# Heavy and light chain edits in an antibody Fv against a DUF6894 protein

The target is a DUF6894 domain-containing protein from Methylobacterium.

Target sequence: MPRYFFDIQDGIDVRDDQGIELPDMIAVRAEAHRALAELVSHQSQRGGAVQIRADVRDGEGERVLTATLLIVSEFLDEGRDGPGGH

Starting Fv, with each chain numbered sequentially: VH: EVQLLESGGGLVQPGGSLRLSCAASGFTILLDTLSWVRQAPGKGLEWVSSIKVLFDATYYADSVKGRFTISRDNSKNTLYLQMNSLRAEDTAVYYCARLHLGLRDGELGEPVWGQGTTVTVSS VL: QAVLTQPASLSASPGASASLTCTLRSGINVGDYNIYWYQQKPGSPPQYLLRYKSDSDKQQGSGVPSRFSGSKDASANAGILLISGLQSEDEADYYCMIRLTDPYVFGGGTKLTVL

Here is the predicted structure of the unmutated complex.
Amino acid sequence: MPRYFFDIQDGIDVRDDQGIELPDMIAVRAEAHRALAELVSHQSQRGGAVQIRADVRDGEGERVLTATLLIVSEFLDEGRDGPGGH
Amino acid sequence: EVQLLESGGGLVQPGGSLRLSCAASGFTILLDTLSWVRQAPGKGLEWVSSIKVLFDATYYADSVKGRFTISRDNSKNTLYLQMNSLRAEDTAVYYCARLHLGLRDGELGEPVWGQGTTVTVSS
Amino acid sequence: QAVLTQPASLSASPGASASLTCTLRSGINVGDYNIYWYQQKPGSPPQYLLRYKSDSDKQQGSGVPSRFSGSKDASANAGILLISGLQSEDEADYYCMIRLTDPYVFGGGTKLTVL
């Protein structure tokens, strides 16, 4: 079964030097999506945007997939009244 | 600072079970591969099991397949080794280790070992 | 056939050099692998020394003296740990390790005696 390497970029680069075996590129994309979702669920709040990227390499070192998860959020009511409107 | 702290070793009869724990501090285990390595008295180091945490990918030495289970609890930043059907040859000091992180953080990515916990399987 | 073979023991004098070898079995090319080295003293866990893949791709462990260095002998298919200026505290067991698909393999270890 082919081996794929999932390099993660989340403010720092985390190189995957071990990889995992997956049967095809459909499975590779599914695993990239699952991994990105898990990483976001462990994030502490960082402003209004979170971006995490997975770059997948095959066993020959060639990049075969890039997946990016971007979440943008903003609080409503930021313009609440001044003193006493906390 | 990065630390690994094992616990749960003890004396057990053949056929018995034990669960080892490894508490990690100074880093979040989610992005790492963590391992159990054992050393029988007077013998060398033997890799036992590893888990690539983000992907829940588990690997076992042939000598322990079907008897040992590696797992983790990310909320406790803790690695486990469930050992079933223990045999006399499983008697060893069991180390928790981060054996490799590559070059992502330079000095911060280097291997680190726990102090070990002793498992004795004896009648 | 063992994946990594180390001599069981080696002796050397204080101030001399010791060259510890880690030979990969036929079919596994030393050039393709990071060779990891660990030191273990009696009653203590192993300690990371260094990693060597090539002169441009290597890492010294934190606090490890520069007299410890790694290299490879391609003709012998071996990784090498060189310890120069031997001191009595260098007396220890030394293990090599590589990463494979079942991810780690250790050598049998070399006991270094400093006489």

Every gain, loss and neutral result below, like every structure, is computed rather than measured.

## Design 1: heavy H to R at position 100 and L to T at position 101

With these two CDR-H3 edits, the design underperforms its parent, the starting Fv, in silico. They add a long cationic side chain and shrink a hydrophobic one. Neither Fv is placed reliably on the target, so contacts cannot explain the drop.

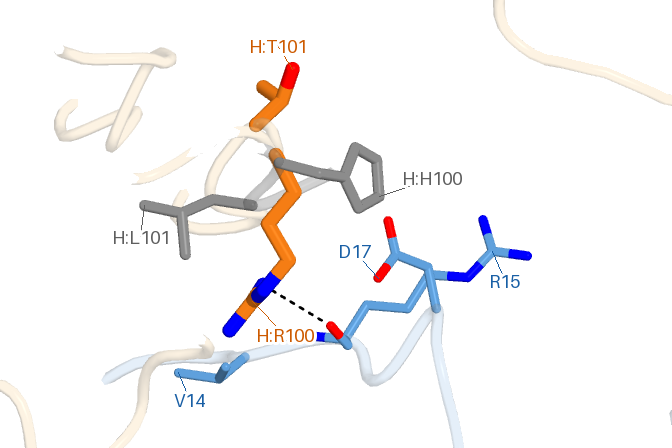
Heavy H to R at position 100 and L to T at position 101, with old side chains in gray, new ones in orange and target V14, R15 and D17 in blue. These views use one predicted model apiece and draw its polar contacts as dashes; the description keeps to bonds found in a majority of the models.

## Design 2: heavy F to L at position 55

Changing F to L in CDR-H2 is predicted to be damaging. Both residues are hydrophobic, so the ring's size or flat shape may matter, although the binding mode is uncertain before and after.

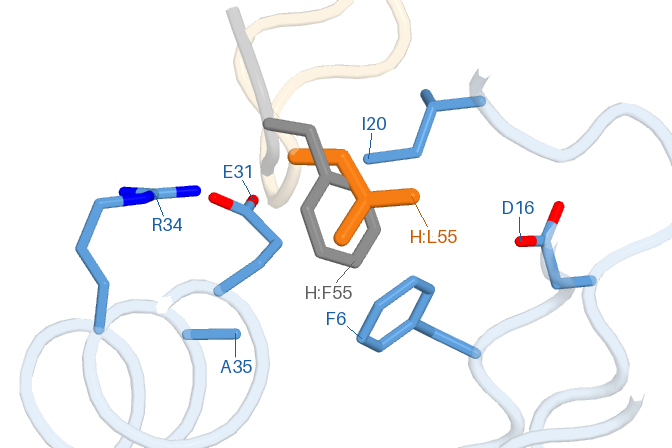
Heavy F to L at position 55, with target F6, D16, I20, E31, R34 and A35.

## Design 3: heavy H to R at position 100

On its own, H to R also underperforms in silico. This edit is therefore unfavorable without any change at heavy position 101, but there is no trustworthy pose to show why.

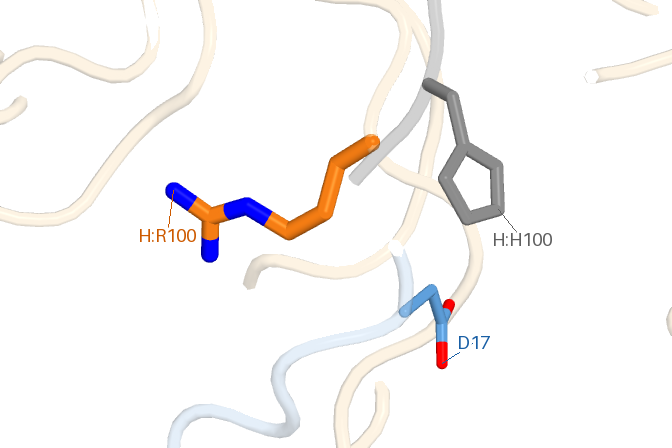
Heavy H to R at position 100, with target D17.

## Design 4: heavy R to W at position 104

The prediction for R to W in CDR-H3 is a damaging one. Trading a flexible positive side chain for a bulky aromatic leaves the Fv's placement unresolved, with no contacts to interpret.

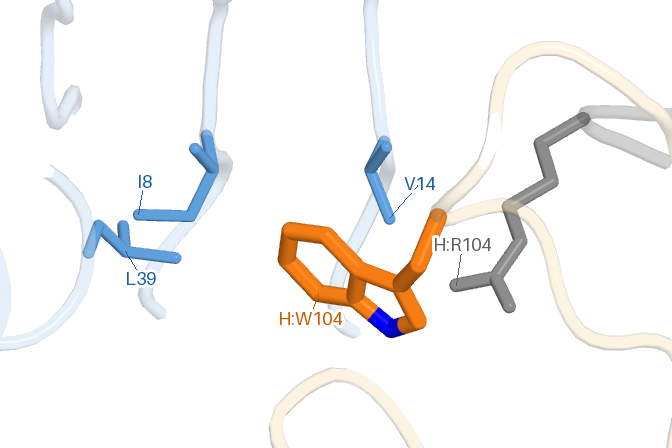
Heavy R to W at position 104, with the old binder laid onto the new pose and target I8, V14 and L39 drawn.

## Design 5: heavy L to E at position 54 and light R to H at position 99

Together, these CDR-H2 and CDR-L3 edits underperform in silico. One puts an acid in place of a hydrophobic residue, and the other largely removes a positive charge. Neither is isolated and the pose remains uncertain, so either could be responsible.

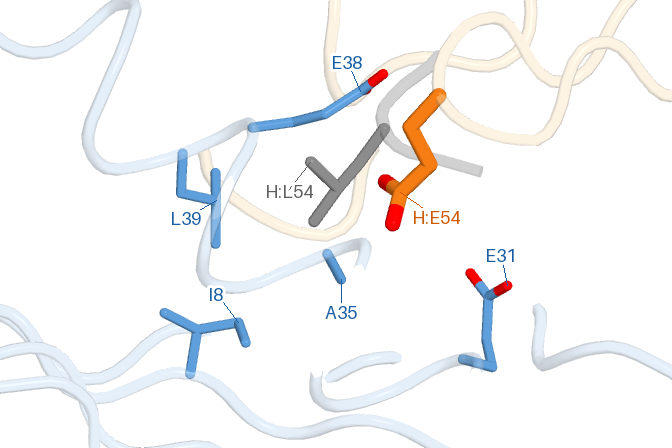
Heavy L to E at position 54, with target I8, E31, A35, E38 and L39.

## Design 6: heavy R to E at position 104

Reversing the charge with R to E is predicted to be damaging. R fares better here than either W or E, though no dependable contacts account for that. The starting Fv is still the parent.

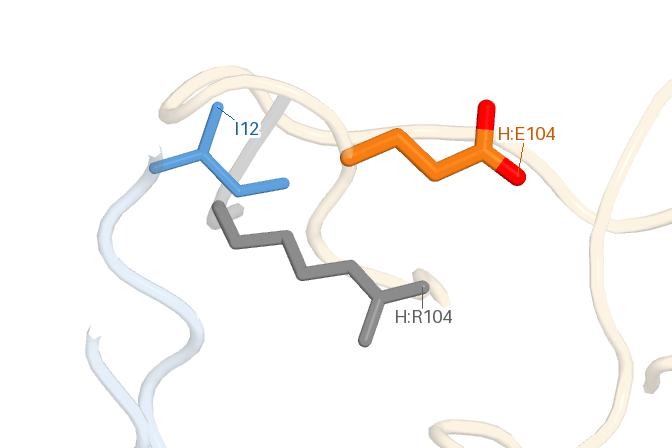
Heavy R to E at position 104, with the old binder laid onto the new pose and target I12 drawn.

## Design 7: heavy G to Q at position 102

G to Q in CDR-H3 outperforms the parent in silico and is carried forward. Where the parent has no settled placement, this design docks confidently, with heavy Q102 resting against target V14. Glutamine's methylene groups offer valine a surface that glycine lacks. Replacing glycine may also limit the loop's flexibility, and either effect could contribute.

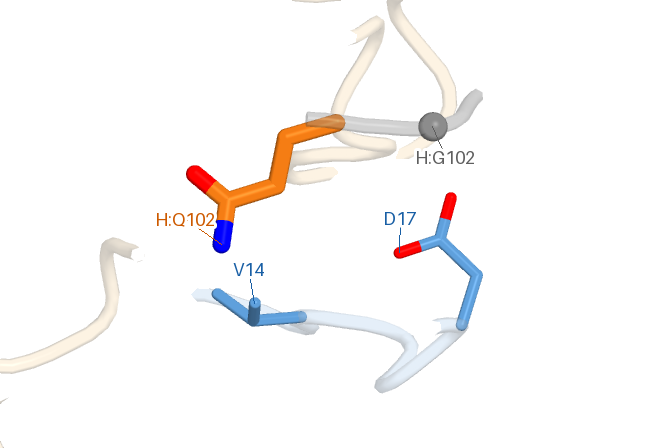
Heavy G to Q at position 102, with target V14 and D17.

## Design 8: heavy L to Y at position 54

L to Y in CDR-H2 is predicted to be severely damaging. In the parent, heavy L54 nestles between target strand residue I8 and helix residues A35, E38 and L39, and makes a backbone hydrogen bond to target R34. With tyrosine, the well-defined pose is lost. The site probably suits a compact aliphatic group and has little room for a long ring with a polar tip. Heavy L54 stays.

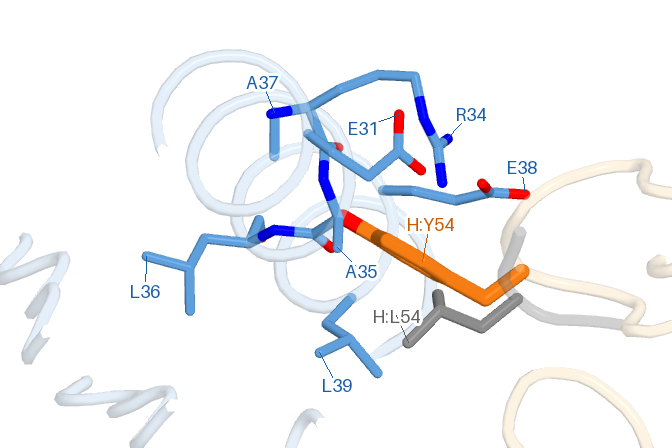
Heavy L to Y at position 54, with the variant laid onto the parent's pose beside target E31 and R34 through L39.

## Design 9: heavy L to I at position 30

Swapping L for I in CDR-H1 is predicted to be advantageous, making this the new parent. Heavy L30 lies against target E38, L39 and H42, whereas I30 touches only L39 and H42. The two residues are isomers, so the gain probably reflects shape: isoleucine may fit this helix face better while keeping nonpolar surface away from the acidic target E38.

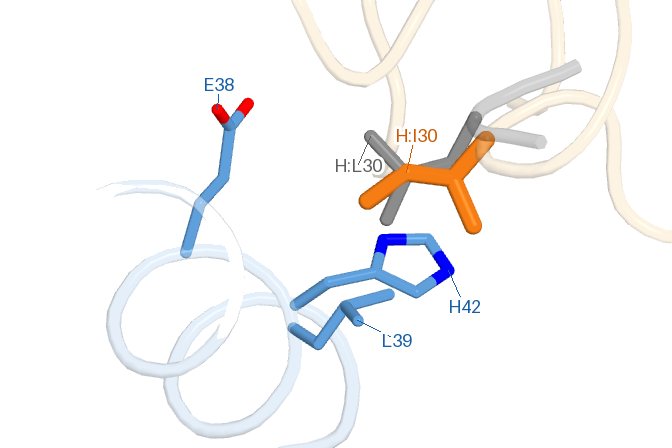
Heavy L to I at position 30, with target E38, L39 and H42.

## Design 10: heavy I to L at position 30 and light N to D at position 34

This pair of edits underperforms in silico and is dropped. Heavy L30 regains its contact with target E38, while light position 34, in CDR-L1, has no consistent target contact as N or D. The result agrees with the preference for isoleucine in design 9, although the added light chain charge could also play a part.

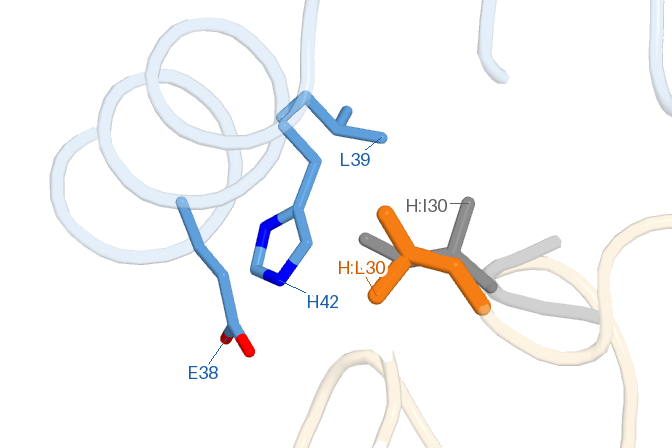
Heavy I to L at position 30, with target E38, L39 and H42.

## Design 11: light T to Q at position 101

T to Q in CDR-L3 is predicted to be tolerated, with essentially no change. Light T101 grazes target R3, and the longer Q101 brushes both R3 and E21. Such glancing contacts probably contribute little, and the parent keeps its threonine.

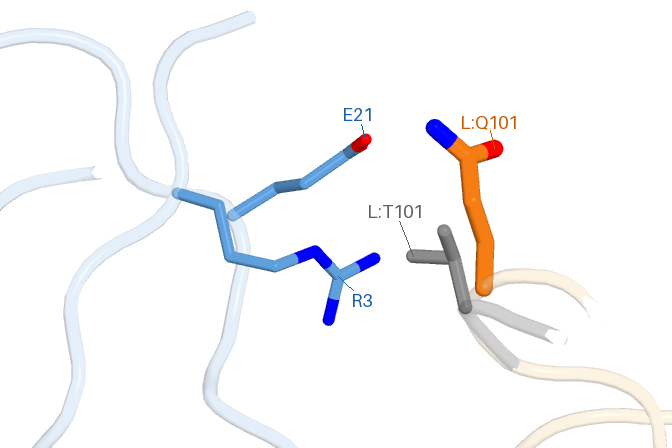
Light T to Q at position 101, with target R3 and E21.

## Design 12: heavy T to D at position 28 and L to E at position 103

With both edits, the design outperforms the parent by a wide margin in silico and replaces it. In CDR-H1, heavy T28 has no lasting contact, whereas D28 sits against target H42 and hydrogen bonds to it. A carboxylate is a natural partner for a histidine ring NH.

In CDR-H3, heavy E103 keeps what L103 has: a backbone-to-backbone hydrogen bond with target R15 and close contact with that residue. An acid may suit the arginine's surroundings better, though no salt bridge is modelled. Elsewhere, heavy N74 stops leaning on target H42, and light R99 on target D17. Since the two edits arrive together, neither can be credited alone.

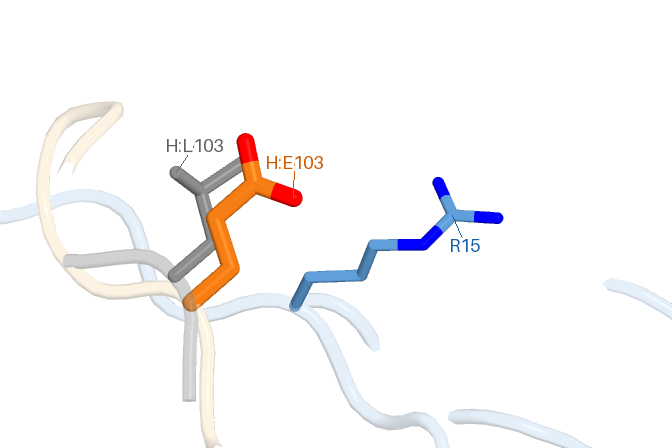
Heavy L to E at position 103, with target R15.

## Design 13: heavy K to T at position 52

K to T in CDR-H2 underperforms badly in silico. Heavy K52 forms a salt bridge with target D16 and lies along G19 and I20, while the threonine variant cannot be placed with confidence. Threonine has neither lysine's charge nor its reach, so the edit likely removes an anchor on this acidic loop. The lysine is retained.

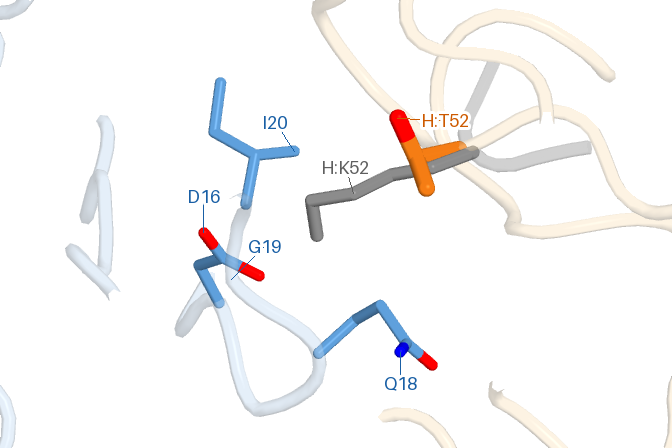
Heavy K to T at position 52, with target D16, Q18, G19 and I20.

## Design 14: heavy D to E at position 28

Lengthening D to E is predicted to be tolerated, leaving the design level with the parent. Heavy E28 preserves the hydrogen bond to target H42 but loses the close packing of D28. This suggests that the acidic group matters more than the exact length. The parent continues with D28.

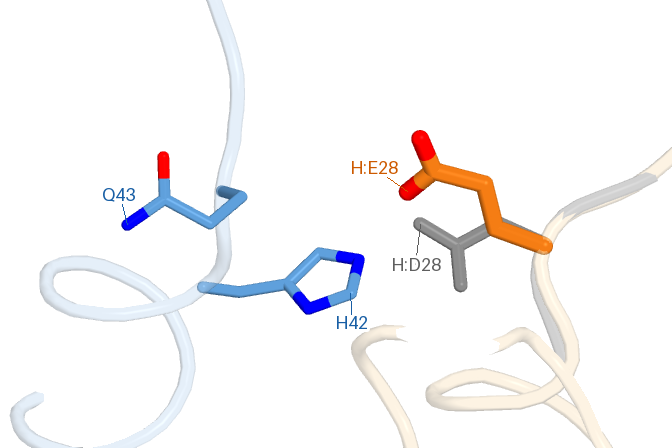
Heavy D to E at position 28, with target H42 and Q43.

## Design 15: heavy L to F at position 31

L to F in CDR-H1 is predicted to be advantageous and joins the parent. Both side chains contact target I8, I12, V14 and L39, a hydrophobic patch assembled from strand, loop and helix. The partners are unchanged, so the likely explanation is that the larger ring covers the same patch more completely.

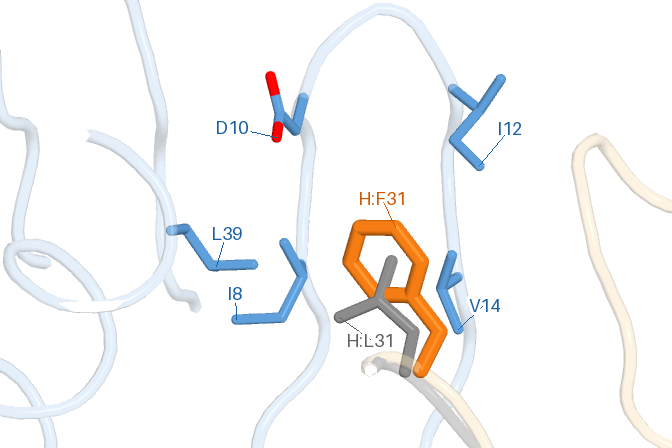
Heavy L to F at position 31, with target I8, D10, I12, V14 and L39.

## Design 16: heavy L to Y at position 101

In silico, L to Y in CDR-H3 performs on a par with the parent, and it is not adopted. Either residue only skims target D17. Meanwhile, light D102 loses both its salt bridge to target R3 and its unfavorable proximity to target E21, changes that may offset each other.

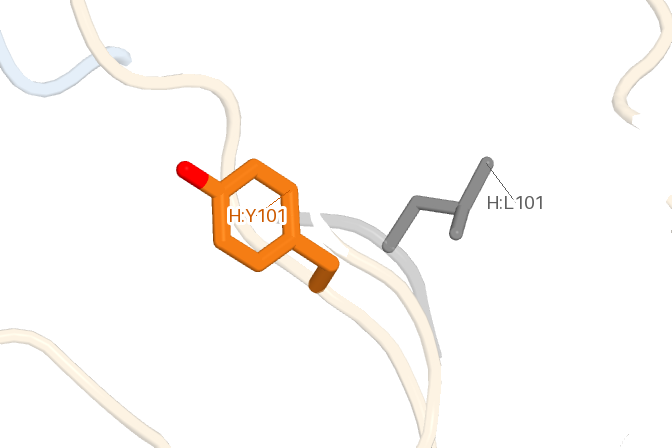
Heavy L to Y at position 101, with no target residue close enough to be drawn.

## Design 17: heavy F to T at position 31

The F to T edit underperforms in silico, so phenylalanine stays. Heavy T31 still reaches target V14 but gives up I8, I12 and L39. Heavy Q102 gains a hydrogen bond to the backbone of target R15, apparently too little to compensate. Taken with design 15, this points to a preference for broad hydrophobic coverage at heavy position 31.

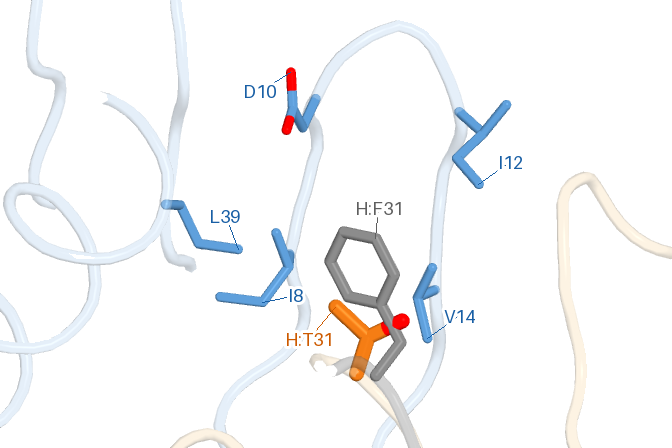
Heavy F to T at position 31, with target I8, D10, I12, V14 and L39.

## The best design and what the target favors

Design 15 is the best of the series and far outperforms the starting Fv in silico. Its edits are all in the heavy chain: T to D at position 28, L to I at 30, L to F at 31, G to Q at 102 and L to E at 103.

Final sequence: VH: EVQLLESGGGLVQPGGSLRLSCAASGFDIIFDTLSWVRQAPGKGLEWVSSIKVLFDATYYADSVKGRFTISRDNSKNTLYLQMNSLRAEDTAVYYCARLHLQERDGELGEPVWGQGTTVTVSS VL: QAVLTQPASLSASPGASASLTCTLRSGINVGDYNIYWYQQKPGSPPQYLLRYKSDSDKQQGSGVPSRFSGSKDASANAGILLISGLQSEDEADYYCMIRLTDPYVFGGGTKLTVL

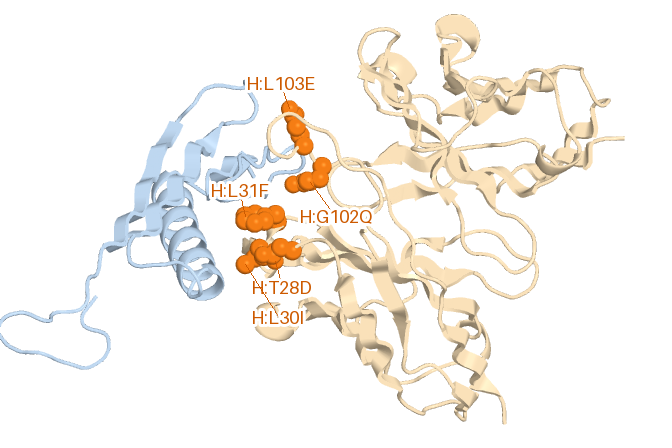
The whole final complex, with the target in pale blue, the binder in pale orange and side chains that differ from the start as orange spheres.

The predictions favor a hydrophobic center with closely matched shapes. Heavy position 31 prefers a broad phenyl ring over target I8, I12, V14 and L39, and heavy position 30 prefers isoleucine against target L39 and H42. Heavy L54 fits between strand and helix, while aromatic heavy F55 meets target F6, I20 and E31.

Around that center, they favor a long cation at heavy position 52 for target D16, glutamine at heavy 102 against target V14, and acids at heavy 28 and 103, supported as a pair, beside target H42 and R15. The final model also has heavy E103 and D105 pairing backbones with target R15 and D13. Further hydrogen bonds link heavy T33 to target Q18, heavy N74 to target E38, and light R99 to the backbone of target D17.

The changes most strongly disfavored are tyrosine at heavy 54 and threonine at heavy 52. The predictions also argue against shrinking heavy F31 or F55, placing arginine at heavy 100, or replacing heavy R104 with W or E. Position 101 in each chain sits at the fringe of the interface, where heavy Y and light Q are tolerated but bring no predicted gain.